Student: The target is a bacterial methylated-DNA--protein-cysteine methyltransferase: MKIFYTVMRYPLGVLLVGATERGLCTVQFGDSARALERALRHQYTAVQLQRDKAHLTAWVKALRGYFQGHEIAPHLPLDVQATTFQRRVWKELQKIPYGQTRSYSEIARAIGHPKAARAVARACAANPVPIVIPCHRVIRSDGSLGGYSGGRARKRALLSLERALGQPRAKHS

The starting minibinder is: SLESLSPAARAFELYRRWIYSGRASSAGSSGGELSEEDDERLQEALRRWFRSGEESDEAARELSAVLEEILRQ

All structures and binding effects here are computed, and would need confirming by experiment. What does the binder mutation E54F do?

Tutor: Predicted binding is essentially unchanged. The binder's loop residue Glu54 only grazes target Pro11, while Phe54 rests against both Pro11 and Phe67. Binder Phe50 loses its own contact with Pro11, which may cancel the gain. The starting design remains the current lead.

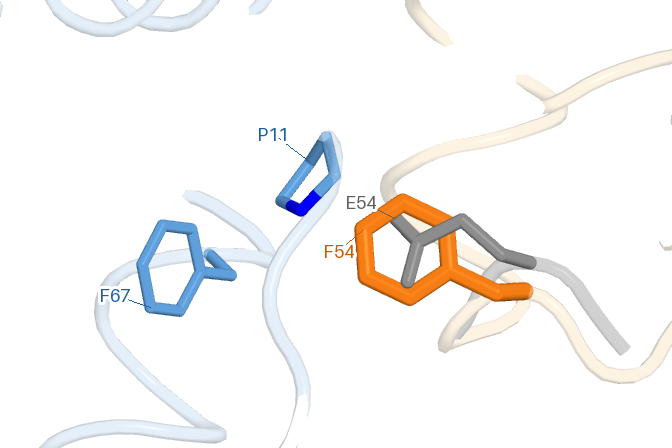
E54F is shown with the old side chain gray, the new one orange, and target Pro11 and Phe67 blue. Here and below, any dashes link polar atoms that lie close in one sampled model; the discussion ignores those that don't recur across predictions.

Student: What about L46A, in the second helix?

Tutor: Computed binding goes down sharply. Leu46 lies against target Ala164, and alanine is probably too short to cover so small a partner. The mutant has no reliable modelled placement, so its contacts are unknown. Leu46 stays.

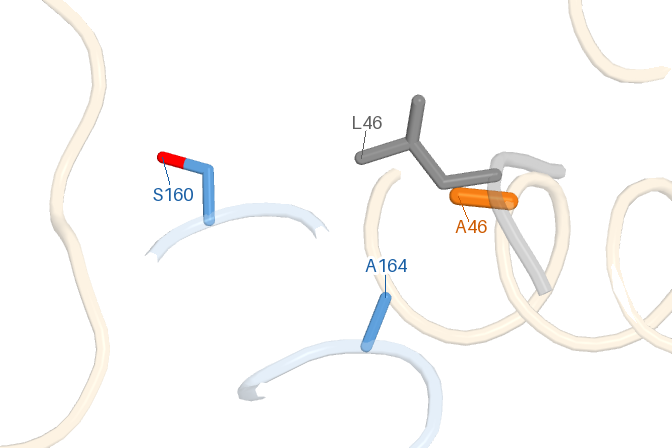
L46A is shown with target Ser160 and Ala164.

Student: How does Y20F+R47H+E54K fare?

Tutor: It ranks far lower and cannot be placed with confidence either. In the current lead, first-helix Tyr20 touches target Ala153, second-helix Arg47 hydrogen-bonds to the backbone of target Ala164, and Glu54 brushes Pro11. With all three changed together, no one mutation can be blamed.

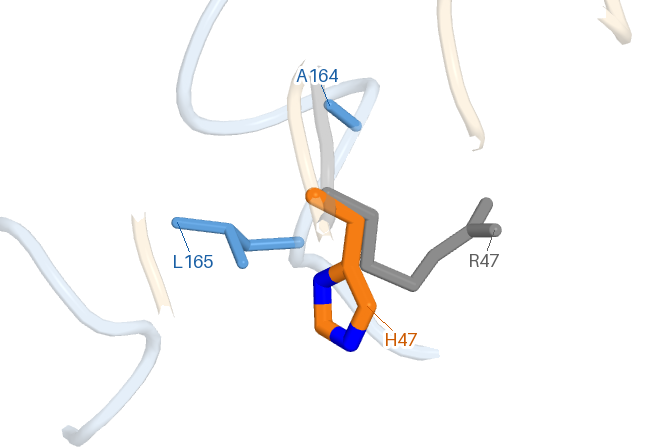
R47H is shown near target Ala164 and Leu165, with the mutant laid onto the earlier design's pose.

Student: And Y15F+F50L+E54F?

Tutor: The modelled interface improves, and this becomes the current lead. In the first helix, Phe15 keeps tyrosine's contacts with target Pro11 and Leu12 and adds Ala157, so shedding the hydroxyl may suit this nonpolar patch. In the second, Leu50 keeps target Leu161 and Leu165 but gives up Ala164 and Pro11. Binder Phe54 and Trp49 now cover that proline, and binder Ser25 gains a backbone hydrogen bond to target Ser160. E54F alone makes little difference, so the gain seems to need at least one of the other mutations.

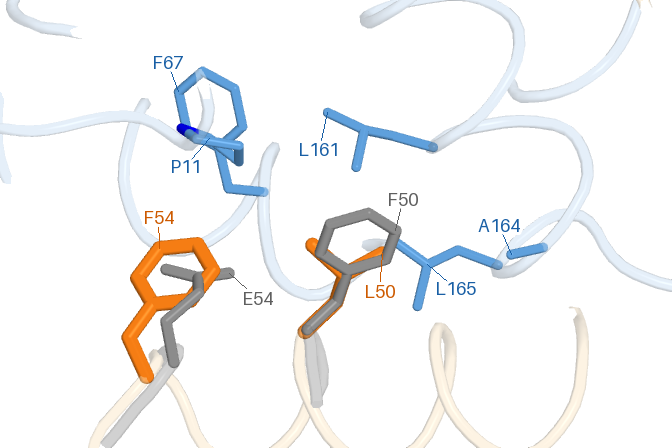
F50L+E54F is shown with target Pro11, Phe67, Leu161, Ala164 and Leu165.

Student: What happens with S26I, in the loop between the helices?

Tutor: Predicted binding is improved, making this the current lead. Serine hardly reaches target Leu145 and Arg156, whereas isoleucine settles against both and Leu159. Its branched hydrocarbon plausibly shields the leucines and the arginine's nonpolar stem from water. Binder Ile19 also gains contact with Arg156.

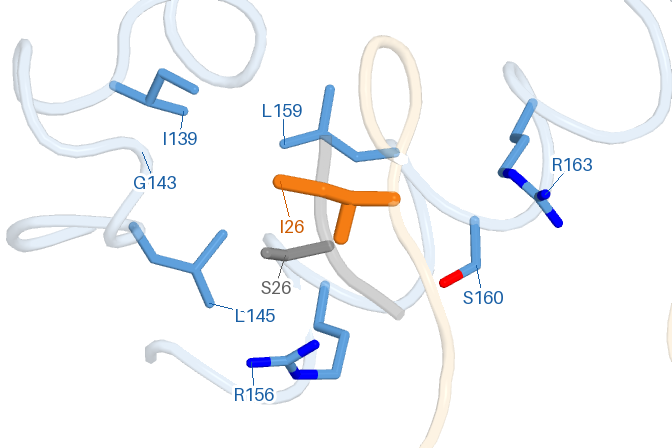
S26I is shown among target residues including Leu145, Arg156 and Leu159.

Student: What does I26E+D39A+R51K do to that design?

Tutor: It is predicted to be very harmful and is dropped. Glu26 still touches target Leu145 and forms a salt bridge with Arg152, but loses Arg156 and Leu159. In the second helix, Ala39 cannot keep aspartate's salt bridge to target Arg163, while Lys51 preserves arginine's contacts with target Gln68 and Leu165. The losses at binder positions 26 and 39 are the likelier causes, though they cannot be separated.

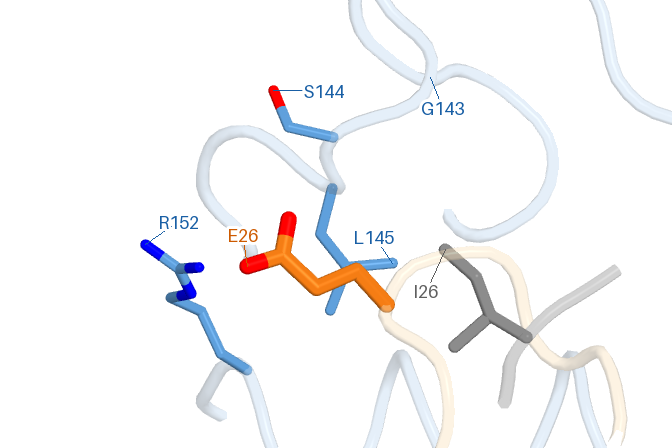
I26E is shown near target Leu145 and Arg152, with the old binder laid onto the new pose.

Student: How about F15V?

Tutor: This ranks lower, so Phe15 stays. Its ring spans target Pro11, Leu12 and Ala157, but valine only skims Pro11. Being nonpolar is apparently not enough here without the reach of a large side chain.

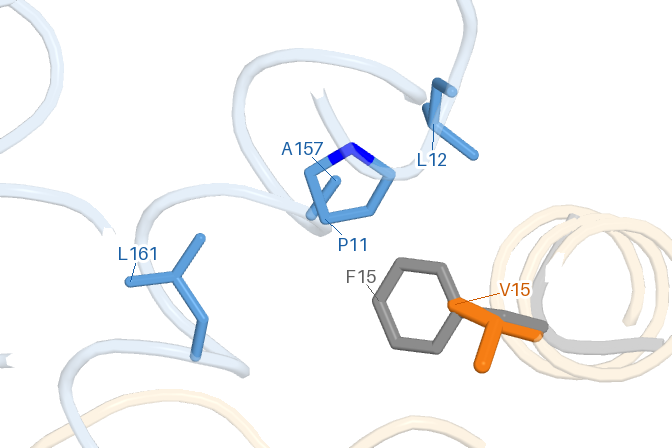
F15V is shown with target Pro11, Leu12, Ala157 and Leu161.

Student: Where does F12V+Y20N+G31D land?

Tutor: Predicted binding is reduced, and the current lead stands. The first-helix rings Phe12 and Tyr20 lie on target Pro11 and Ala153 respectively, and their smaller replacements scarcely reach those partners. Binder loop position 31 has no lasting target contact as either glycine or aspartate. Binder Phe15 also loses Ala157, and Ile19 loses Leu12, suggesting a looser fit along the helix.

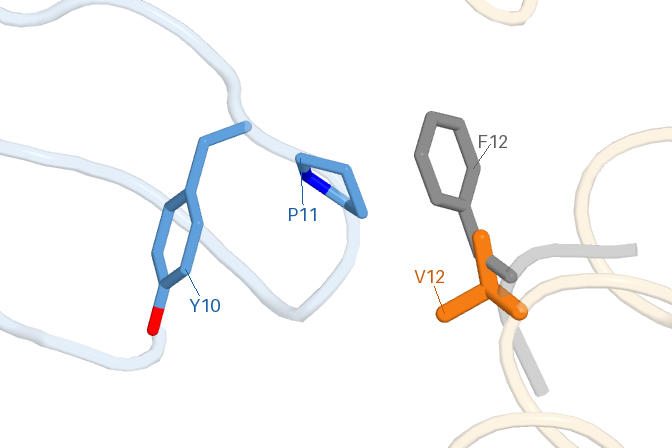
F12V is shown with target Tyr10 and Pro11.

Student: And I26V+R47K+R51Y?

Tutor: The modelled interface deteriorates greatly, so none of these is kept. Val26 retains target Arg156 and Leu159 but no longer reaches Leu145. Lys47 loses the hydrogen bond to the backbone of target Ala164. Tyr51 keeps arginine's contacts and also leans on target Gln68. Shortening the side chains at 26 and 47 may be responsible, but neither change is isolated.

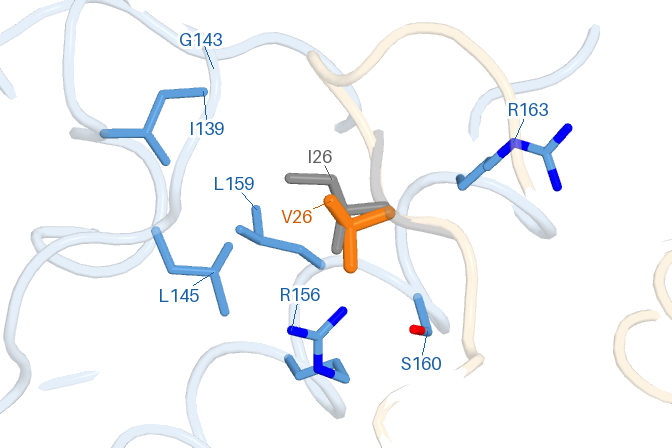
I26V is shown among target residues including Leu145, Arg156 and Leu159.

Student: What does the loop mutation S25M do?

Tutor: Computed binding holds level, and Ser25 stays. Like serine, methionine touches target Arg163 and hydrogen-bonds to target Ser160. That bond comes from the binder's backbone, which probably explains why the side chain can change.

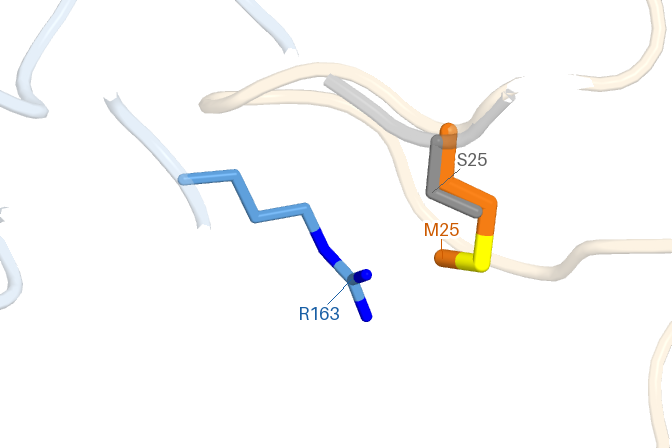
S25M is shown with target Arg163.

Student: And S25T, at the same position?

Tutor: It is predicted to be harmless, with no gain to carry forward. Threonine adds a methyl group but makes the same contacts as serine with target Ser160 and Arg163.

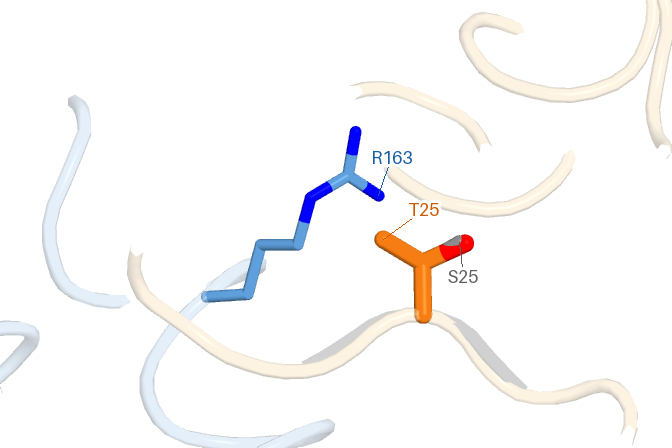
S25T is shown with target Arg163.

Student: How does S25K+Q43H+R47E compare?

Tutor: Computed binding goes down, so the mutant is set aside. Lys25 keeps serine's contacts but brings a positive charge close to target Arg163. Second-helix His43 retains glutamine's contacts with target Ala164 and adds Arg169, while Glu47 loses the bond to Ala164's backbone. New hydrogen bonds from binder Arg51 and a salt bridge from binder Glu40 to Arg169 apparently do not compensate. Charge repulsion and the lost bond could both contribute.

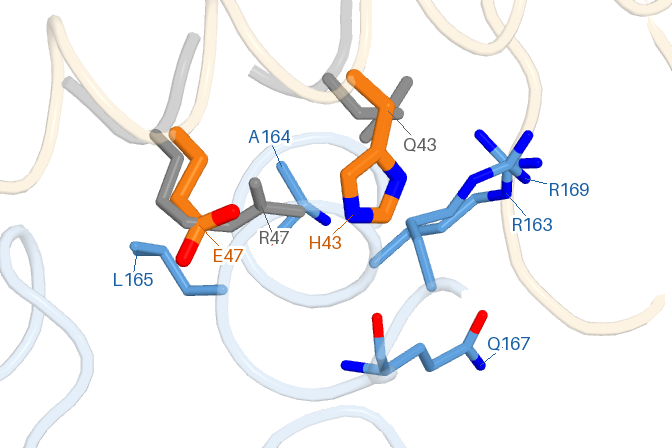
Q43H+R47E is shown with target residues including Arg163, Ala164 and Arg169.

Student: What about F12R+F15Y+I26S?

Tutor: It ranks far below the current lead. Arg12 trades the ring's contact with target Pro11 for a place near the similarly charged target Arg9. The other two mutations restore starting residues: Tyr15 loses target Ala157, and Ser26 keeps only a faint touch on target Leu145. Binder Ser25 also lets go of Ser160 and Arg163. Lost nonpolar contact together with repulsion is a plausible explanation.

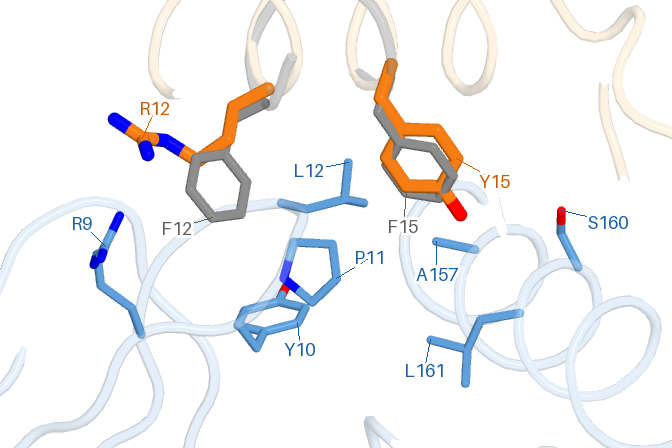
F12R+F15Y is shown with target residues including Arg9, Pro11, Leu12 and Ala157.

Student: What is the effect of Q43N?

Tutor: Predicted binding is about the same, and Gln43 stays. The shorter asparagine still touches target Ala164 but no longer hydrogen-bonds to its backbone. Binder Arg51 also loses its backbone bond to target Gln68, so neither bond appears essential.

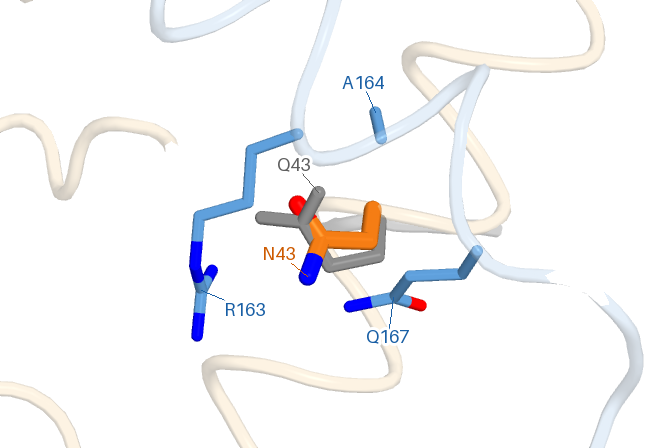
Q43N is shown with target Arg163, Ala164 and Gln167.

Student: And I19K, in the first helix?

Tutor: Predicted binding is severely reduced, so Ile19 stays. Isoleucine nestles among target Leu12, Ala153, Arg156 and Ala157. Lysine would presumably bury a charge in this mostly nonpolar site, beside a positive arginine, although the mutant yields no trustworthy pose to confirm it.

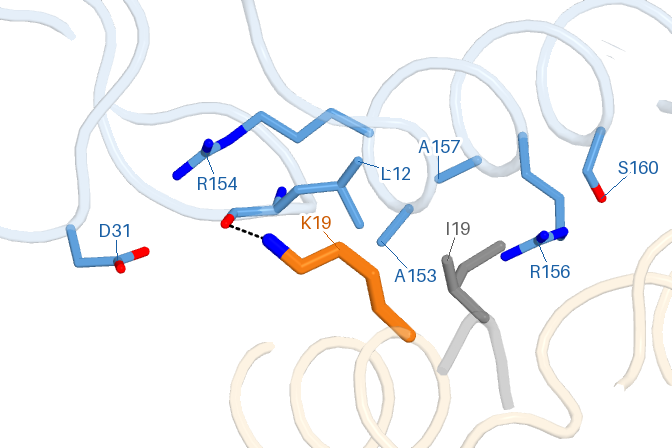
I19K is shown among target residues including Leu12, Ala153, Arg156 and Ala157.

Student: How does Y20F+R47F+R51Q do?

Tutor: It ranks alongside the current lead without replacing it. Phe20 still touches target Ala153, so tyrosine's hydroxyl seems dispensable. Phe47 exchanges the hydrogen bond to target Ala164 for contact with Leu165 and Arg169. Gln51 loses Leu165 but adds a bond to the backbone of target Gln68. These trades may balance out.

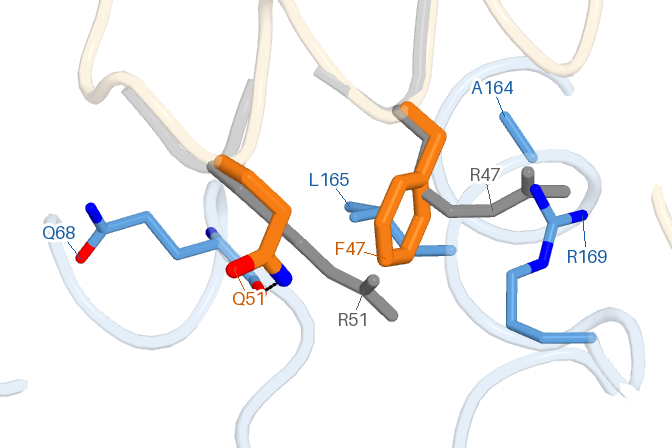
R47F+R51Q is shown with target Gln68, Ala164, Leu165 and Arg169.

Student: Which design is best overall?

Tutor: The one carrying Y15F+S26I+F50L+E54F, which ranks far above the start and has a confidently predicted interface. Its sequence is: SLESLSPAARAFELFRRWIYSGRASIAGSSGGELSEEDDERLQEALRRWLRSGFESDEAARELSAVLEEILRQ

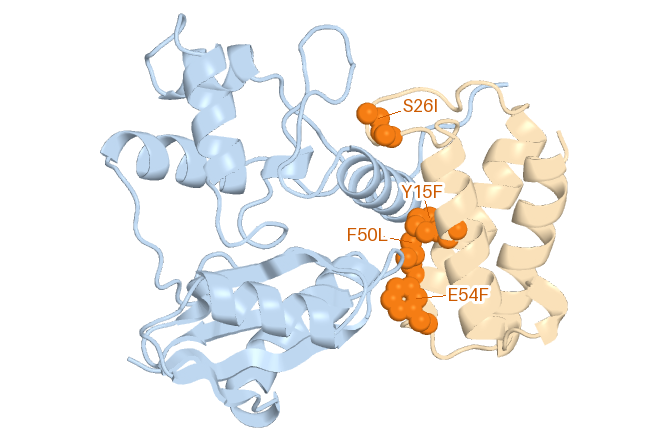
The final complex is shown with the target pale blue, the binder pale orange, and side chains that differ from the start as orange spheres.

Student: So what does this target want from a binder?

Tutor: The predictions favor nonpolar side chains large enough to cover its hydrophobic patches. Single mutations give the clearest evidence: an aromatic ring at binder position 15 over target Pro11, Leu12 and Ala157; isoleucine at 19 beside Ala153 and Ala157; isoleucine at 26 against Leu145, Arg156 and Leu159; and leucine at 46 on Ala164.

Combined mutations suggest, less firmly, keeping binder rings at 12 and 20, Leu50 with Phe54, and Asp39 opposite target Arg163. Binder position 25 accepts serine, threonine or methionine, and 43 accepts either amide. Arg47's hydrogen bond seems replaceable when other contacts take over.

The predictions argue against shrinking the main nonpolar side chains or putting lysine at 19, and more tentatively against a charge at 26 or positive residues at 12 and 25, next to the target's arginines.